# Antibody mutants against a Sulfolobaceae SirA family protein

The target was a SirA family protein from Sulfolobaceae: MSEEVDLTKQSGGCGANSPAVTLMKTWLEKGGNRNIKVVATPGVQVDQVEMWVAAMSEQGVKLIEKKIEDGKVVFTISLP

The starting antibody Fv, numbered sequentially along each chain, was: VH: EVTLKESGPALVKPTQTLTLTCTFSGFSLSTTPVAIGWIRQPPGKALEWLANILSSGYIYYNPSLKNRLTISKDTSKNQVVLTMTNMDPVDTATYYCARFKLFGFEVWGQGTMVTVSS VL: DIQMTQSPSSLSASVGDRVTITCLASEDIHLLLAWYQQKPGKAPKLLIYAASLLKSGVPSRFSGSGSGTDYTLTISSLQPEDFATYYCQQVDDDPYTFGGGTKVEIK

This is the structural model for those sequences.
Amino acid sequence: MSEEVDLTKQSGGCGANSPAVTLMKTWLEKGGNRNIKVVATPGVQVDQVEMWVAAMSEQGVKLIEKKIEDGKVVFTISLP
Amino acid sequence: EVTLKESGPALVKPTQTLTLTCTFSGFSLSTTPVAIGWIRQPPGKALEWLANILSSGYIYYNPSLKNRLTISKDTSKNQVVLTMTNMDPVDTATYYCARFKLFGFEVWGQGTMVTVSS
Amino acid sequence: DIQMTQSPSSLSASVGDRVTITCLASEDIHLLLAWYQQKPGKAPKLLIYAASLLKSGVPSRFSGSGSGTDYTLTISSLQPEDFATYYCQQVDDDPYTFGGGTKVEIK
Repeated sequence: MSEEVDLTKQSGGCGANSPAVTLMKTWLEKGGNRNIKVVATPGVQVDQVEMWVAAMSEQGVKLIEKKIEDGKVVFTISLP
Repeated sequence: EVTLKESGPALVKPTQTLTLTCTFSGFSLSTTPVAIGWIRQPPGKALEWLANILSSGYIYYNPSLKNRLTISKDTSKNQVVLTMTNMDPVDTATYYCARFKLFGFEVWGQGTMVTVSS
Repeated sequence: DIQMTQSPSSLSASVGDRVTITCLASEDIHLLLAWYQQKPGKAPKLLIYAASLLKSGVPSRFSGSGSGTDYTLTISSLQPEDFATYYCQQVDDDPYTFGGGTKVEIK
């Protein structure tokens, strides 16, 4: 059962609730060697998800799929 | 290879507006999800972050300088421009542009020294 | 604004010494801390990002650690080329504030 991280249920975009912090916690605290789904609102959340994947790419994080569903963006991300 | 280079005047008089251009190569803002930021350093002092502009066009300014700063990008020219109004001798510093990848400024220009003096 | 208190402001050490530099944030920065090295007359160079991740090409004698508000840069065996000023920076919340710097001098 793959994990889904729904960023659209969070208020704010900085500090403890930022997309970047949420993704880092998901990987480092709950483990890798898996794919996750990330649901984000277009704008700041999508920007942070894409920047996070780019920044973590040298550590082995990969974007598998990006699709638009019901006005939201759904990412499938491989966590090493 | 990613490079950035700052250009602009070395000398500015008090009250004048400073315009600095960051010209970069090795990547494009249209295809790379990064930001370009400006940081300054007064002689012998610590670094101070000024502003970031994201590939998407979203902008963050240092709140203490927000009313004096304007940042913009020209994606087709691989340039980012910073404008700072009402310059004062305390603004004398080396100004850097750098590429930001969420977790830090990973590539820096060589910097350009700007002196504000009568 | 998140204040970054860096200590010590300067230190002198011999080649081969273990050097430790600390940064304290005024609030939790969630591992969003970078370390930079700056040599005289040069631009800063990123060493460590996300508190502990080494930038590609940086020697393994550099390491970062910490969480919450307390962060540390360690140089396990100081080399002559490590003479520089070191800065931390939080990138959790704007403005992205820097520490005051630590000047490392080699005896």

All structures and outcomes here were computed predictions, and none was measured in a laboratory.

## 1. Heavy L102Y

Introducing heavy L102Y was predicted to lower binding to the target. In the starting design, which served as the first template, this CDR-H3 leucine lay against target A20, M51 and W52, a nonpolar cluster on the helices. The tyrosine mutant could not be placed reliably, so its contacts were unknown. A rigid ring with a polar tip may have been too large for a site that accommodated leucine. The template kept leucine.

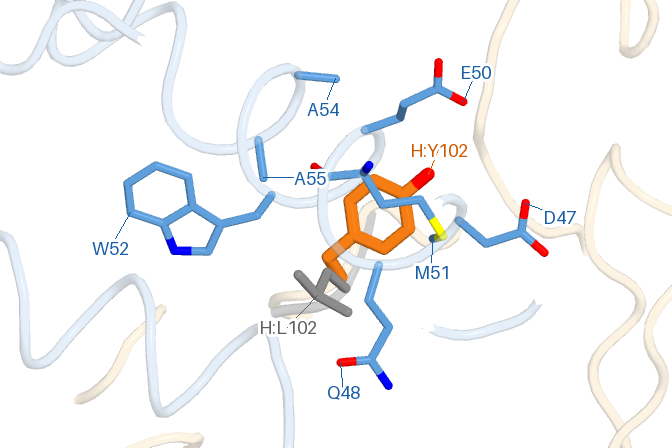
Heavy L102Y is laid onto the template's pose near target M51 and W52, with the old side chain gray, the new one orange and target residues blue. Throughout, dashed lines are the polar contacts of just the one model drawn; a bond that most other predictions lack is treated as absent in the text.

## 2. Heavy P33M

For heavy P33M, the prediction was reduced binding. The CDR-H1 proline had rested against target E50 and M51, whereas the mutant gave no dependable model of the complex. A long methionine plausibly lacked room so close to the helix, and proline was retained.

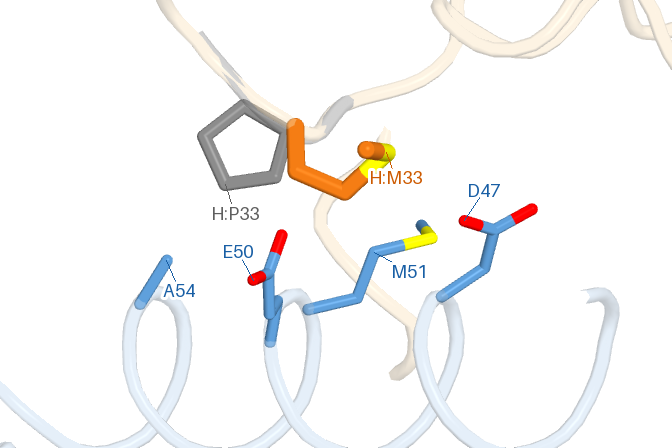
Heavy P33M is shown with target D47, E50, M51 and A54.

## 3. Light S56H

Light S56H was computed to be unfavorable for binding. This CDR-L2 serine only grazed target E58, and the mutant's position on the target was uncertain. So marginal a contact did little to explain the loss. The template was unchanged.

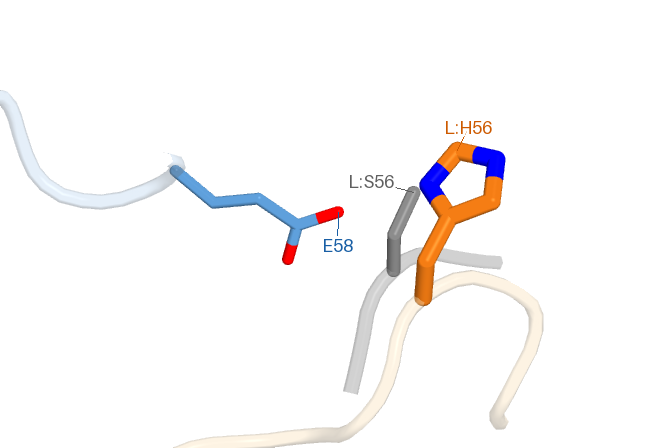
Light S56H is shown beside target E58.

## 4. Heavy F103L and light D92L

Introducing heavy F103L with light D92L was predicted to raise binding. In CDR-H3, the smaller leucine kept the phenylalanine's contacts with target M24, A55 and M56 but no longer reached W52. In CDR-L3, the aspartate had only brushed target G15 and V21, while its replacement settled against G15. Nearby, light D93 gained a hydrogen bond to the backbone of target G15, and heavy L102 met target Q48.

Leucine is less costly to remove from water than a charged aspartate, which may have allowed a closer approach to the target's loop. Neither mutation was tested alone, however, so the gain belonged to the pair. Both entered the template.

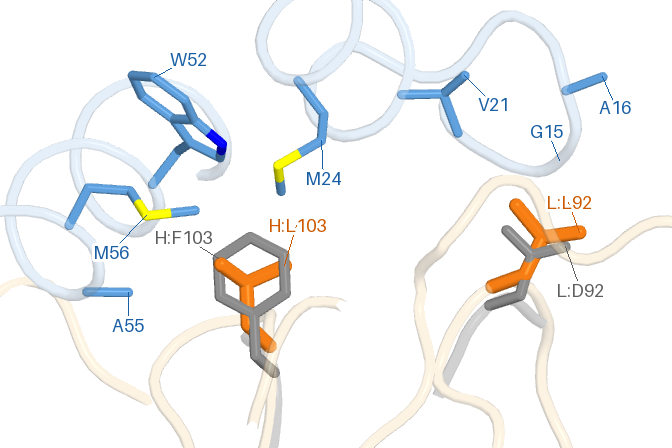
Heavy F103L and light D92L are shown with target G15, V21, M24, W52, A55 and M56.

## 5. Light D94Y

For light D94Y, the prediction was enhanced binding. Neither residue at this CDR-L3 position made a lasting contact with the target. Elsewhere, heavy Y58 came against target D47, while heavy F100 lost contact with target M51 and light D93 lost its hydrogen bond to target G15.

These shifts did not clearly explain the gain. Removing a negative charge may have helped against a site bearing target D47 and E50, or the tyrosine may have altered the shape of its own loop. The mutation was carried forward.

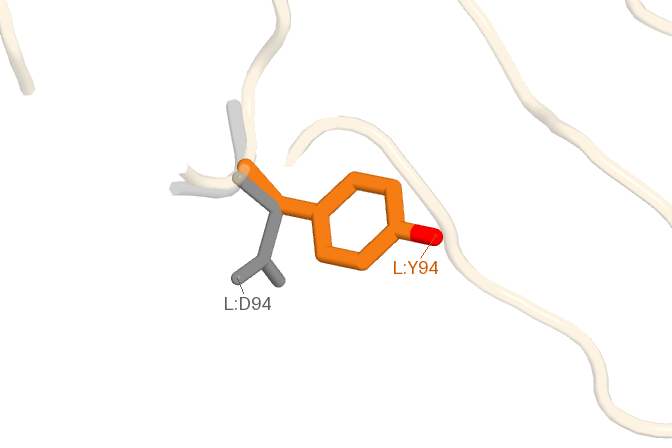
Light D94Y is shown with no target residue close enough to be drawn.

## 6. Light L53V

Light L53V was modelled as unfavorable for binding. The CDR-L2 leucine had spanned target M56 and Q59, but the shorter valine reached only Q59. Target E58 lost its packing with light Y49 and its hydrogen bond to the backbone of light S56. Heavy Y58 also parted from target D47, although heavy F100 regained target M51. The cost may have come from a general loosening around CDR-L2 more than from any single contact. Leucine stayed.

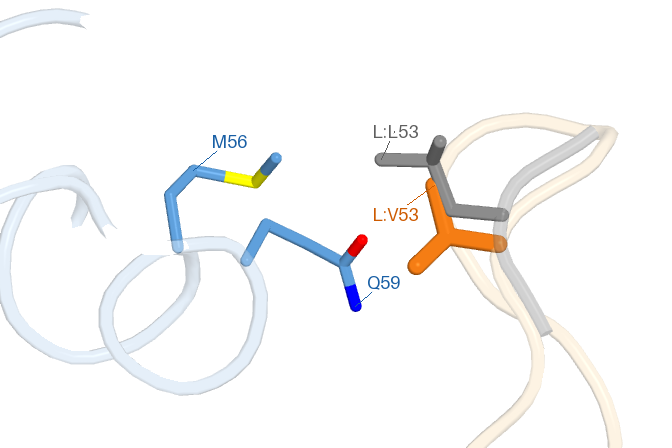
Light L53V is shown with target M56 and Q59.

## 7. Light Y49R

Introducing light Y49R was predicted to weaken binding. This framework tyrosine had lain against target M56 and E58 and formed hydrogen bonds to E58 and Q59. Arginine instead made a salt bridge with target E58 and a hydrogen bond to the backbone of target A55, while heavy Y58 lost contact with target D47. The new polar interactions perhaps failed to repay the cost of partly burying a charge beside a nonpolar surface. The template kept tyrosine.

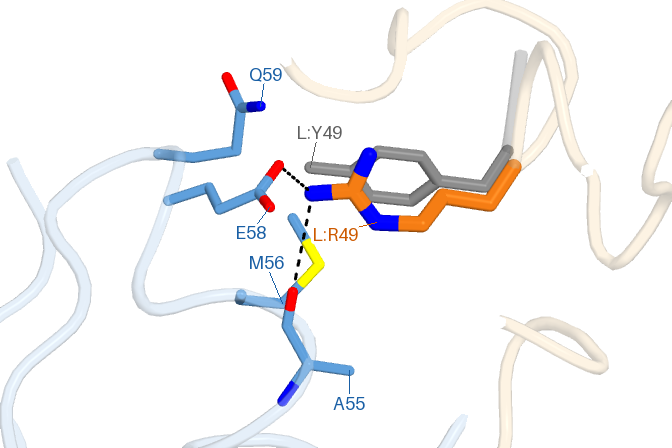
Light Y49R is shown with target A55, M56, E58 and Q59.

## 8. Light L32Q

For light L32Q, the prediction was essentially unchanged binding. Glutamine at this CDR-L1 position touched target V21 just as leucine had, and heavy F100 regained target M51. The methylene groups of glutamine could apparently supply the same modest contact despite its polar end. With no advantage evident, the mutation was not adopted.

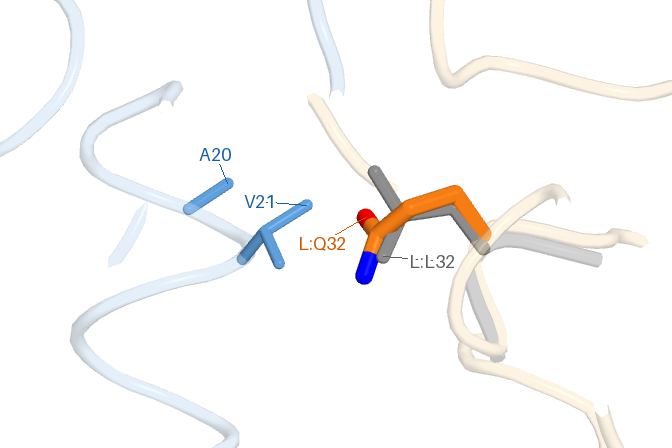
Light L32Q is shown with target A20 and V21.

## 9. Heavy L102F and light D93I

Heavy L102F with light D93I was computed to be strongly unfavorable. In the template, heavy L102 nestled among target A20, Q48, M51 and W52, whereas light D93 only skimmed target C14 and G15. No trustworthy arrangement emerged for the mutant.

Together with the tyrosine in mutant 1, this suggested that aromatic bulk fitted poorly at heavy 102, with or without a hydroxyl. A contribution from light D93I could not be excluded. Neither mutation was kept.

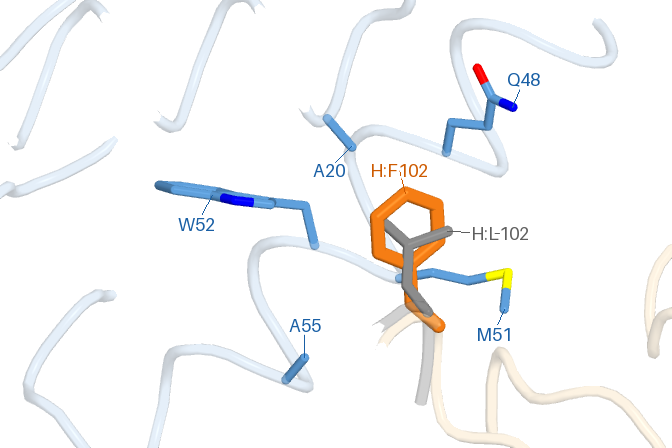
Heavy L102F is shown with target A20, Q48, M51, W52 and A55.

## 10. Heavy S55Y

Introducing heavy S55Y was predicted to strengthen binding. The CDR-H2 serine had made no persistent contact, but tyrosine reached far enough to form hydrogen bonds with target D47 and E50 and to lie against D47 and M51. Its ring and hydroxyl appeared well matched to a helix face on which carboxylates adjoined a methionine.

Contacts also formed between heavy L54 and target D47, heavy F100 and target M51, and light D93 and target G15. Target E58 lost its packing with light Y49 and its hydrogen bond to the light S56 backbone. The mutant became the template.

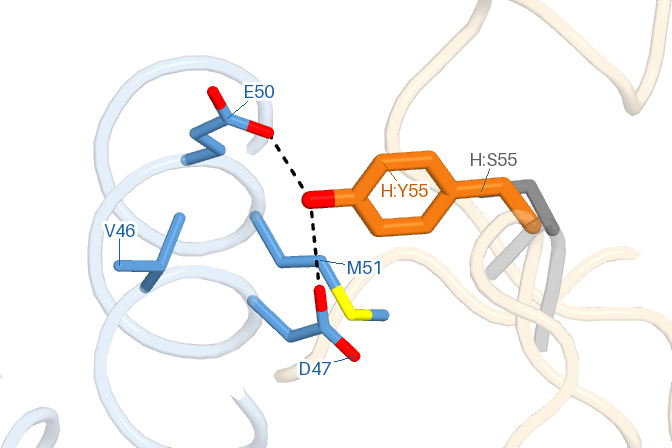
Heavy S55Y is shown with target V46, D47, E50 and M51.

## 11. Light L32F

For light L32F, the prediction was improved binding. Where leucine had touched only target V21, phenylalanine covered target A20, V21 and M24. Elsewhere, light Y49 lost its hydrogen bond to target E58. The broad ring probably buried more of this nonpolar helical patch, a reading consistent with the neutral glutamine of mutant 8, which had reached no further than leucine. Phenylalanine was carried forward.

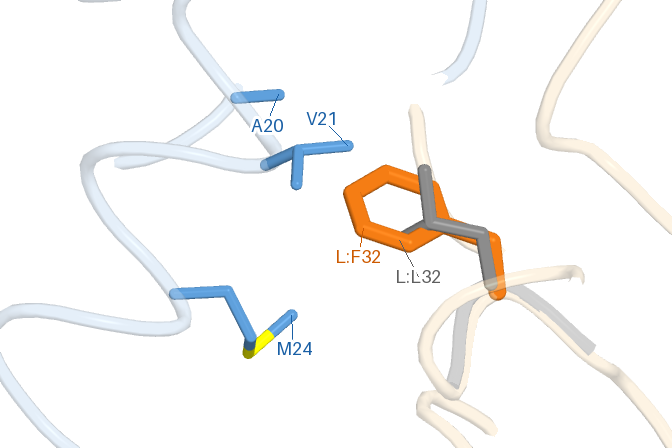
Light L32F is shown with target A20, V21 and M24.

## 12. Light Y49I

Light Y49I had no appreciable computed effect on binding. By this stage the tyrosine retained only its hydrogen bond to target Q59, and isoleucine gave that up for a glancing contact with target A55. The bond thus seemed dispensable in this template. Unlike the arginine of mutant 7, isoleucine brought no charge, although the different templates limited that comparison. Tyrosine remained.

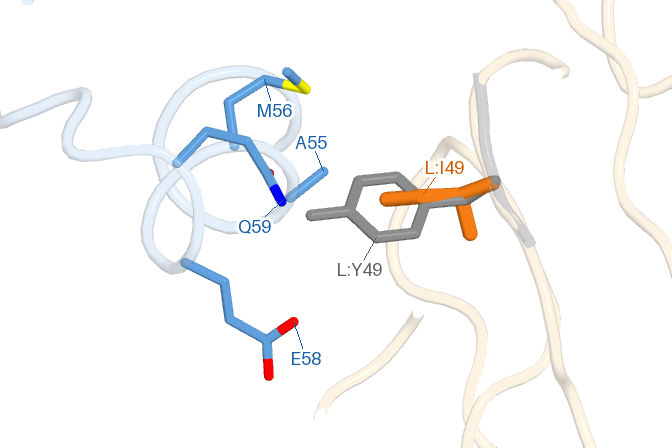
Light Y49I is shown with target A55, M56, E58 and Q59.

## 13. Heavy L54I and light L53N

Introducing heavy L54I with light L53N was predicted to leave binding intact. In CDR-H2, isoleucine held on to target M51 but lost D47. In CDR-L2, asparagine held on to target Q59 but lost M56.

Valine at light 53 had also lost target M56, so that contact alone could not account for mutant 6. Asparagine may have suited the neighboring target glutamine better, but the accompanying mutation and the newer template left this uncertain. Neither mutation was adopted.

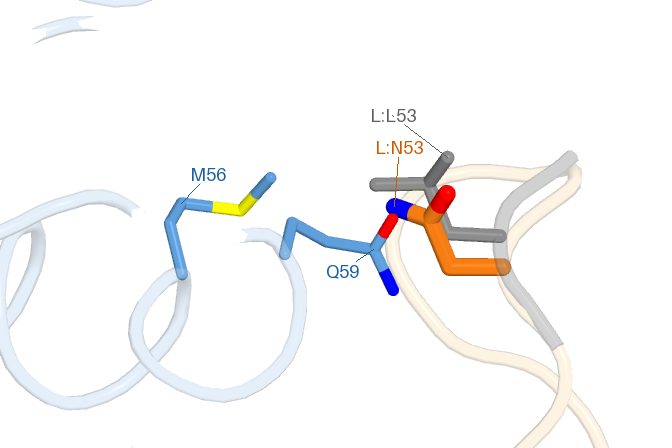
Light L53N is shown with target M56 and Q59.

## 14. Heavy Y55R and light H30M

For heavy Y55R with light H30M, the prediction was reduced binding. Arginine formed a salt bridge with target E50 in place of the tyrosine's hydrogen bonds and packing across target D47, E50 and M51. In CDR-L1, methionine preserved the histidine's contacts with target A16 and V21.

Heavy P33 and F100 both lost target M51, and light K55 lost a salt bridge with target E58. In return, heavy S56 touched target G43 and bonded through its own backbone to target D47, and heavy L102 regained target A20. Poorer coverage of target M51 after removal of the ring was a plausible cause, though the mutations were not separated. The template stood.

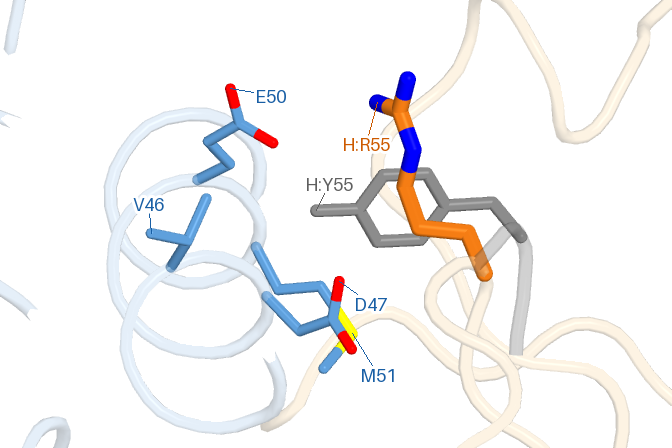
Heavy Y55R is shown with target V46, D47, E50 and M51.

## 15. Heavy P33G and heavy K101L

Heavy P33G with heavy K101L was modelled as neutral for binding. Glycine exchanged the proline's packing for faint contacts with target E50, M51 and A54. In CDR-H3, lysine had lain along target A54 and A55, while leucine met only A55. Heavy T32 came against target E50, and light Y49 recovered its hydrogen bond to target E58, which may have offset the losses. Unless the mutations masked each other, neither the proline ring nor the lysine charge was essential. The pair was not taken up.

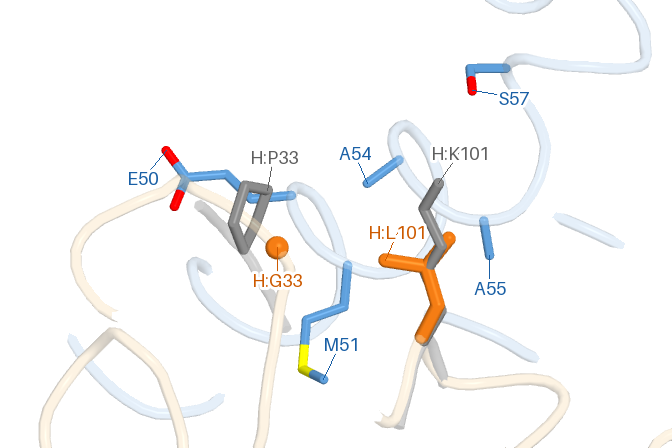
Heavy P33G and heavy K101L are shown with target E50, M51, A54 and A55.

## 16. Heavy L54F and light Y49L

Introducing heavy L54F with light Y49L was predicted to lower binding. Phenylalanine at heavy 54 kept target M51 but lost D47. Leucine at light 49 gave up the hydrogen bond to target Q59 and scarcely reached target A55, while heavy L102 regained target A20.

Isoleucine had produced much the same contacts at each position without a penalty, so the contacts did not explain this result. The bulk of the ring at heavy 54 was one possible cause, but it was never tested alone. Both mutations were set aside.

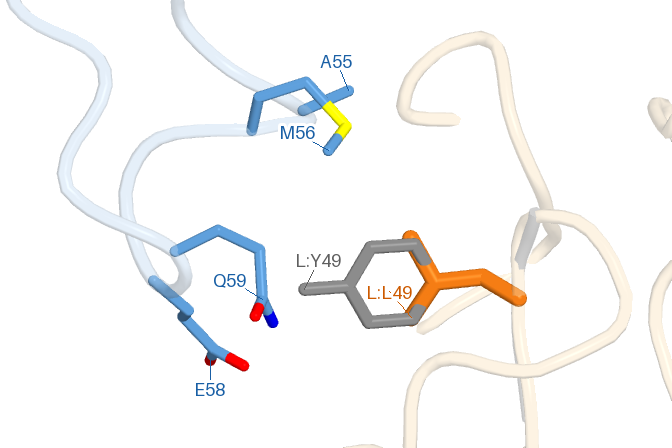
Light Y49L is shown with target A55, M56, E58 and Q59.

## The final design and what the predictions favored

The best design was mutant 11, which carried heavy S55Y and F103L with light L32F, D92L and D94Y. It was predicted to bind far better than the starting design, and its interface was modelled with confidence.

Its sequence was: VH: EVTLKESGPALVKPTQTLTLTCTFSGFSLSTTPVAIGWIRQPPGKALEWLANILYSGYIYYNPSLKNRLTISKDTSKNQVVLTMTNMDPVDTATYYCARFKLLGFEVWGQGTMVTVSS VL: DIQMTQSPSSLSASVGDRVTITCLASEDIHLFLAWYQQKPGKAPKLLIYAASLLKSGVPSRFSGSGSGTDYTLTISSLQPEDFATYYCQQVLDYPYTFGGGTKVEIK

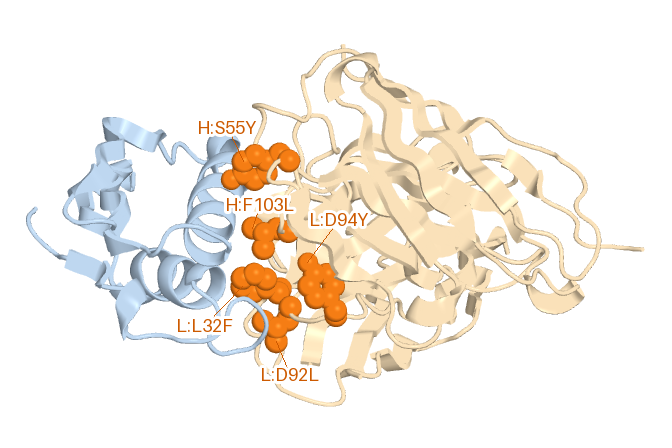
The whole final complex is shown with the target pale blue, the binder pale orange and the side chains that differ from the start as orange spheres.

The predictions favored an aliphatic center in CDR-H3, with heavy L102 against target M51 and W52 and heavy L103 against target M24, A55 and M56. Around it, they favored aromatic rings that reached additional surface: tyrosine at heavy 55 for target D47, E50 and M51, and phenylalanine at light 32 for target A20, V21 and M24. In CDR-L3 they favored uncharged replacements for aspartate, with light L92 against target G15 and A16 and light Y94 apparently acting indirectly. The leucines at light 92 and heavy 103 were supported only as a pair.

Compact residues at heavy 33 and aliphatic ones at heavy 54 were compatible with the surface around target M51. Near target M56 to Q59, light 49 accepted tyrosine or isoleucine, and light 53 accepted leucine or, in a paired mutant, asparagine.

The predictions argued against aromatic rings at heavy 102, methionine at heavy 33, valine at light 53 and histidine at light 56. They also disfavored both mutants in which an interface tyrosine became arginine, even though each arginine formed a salt bridge with the target.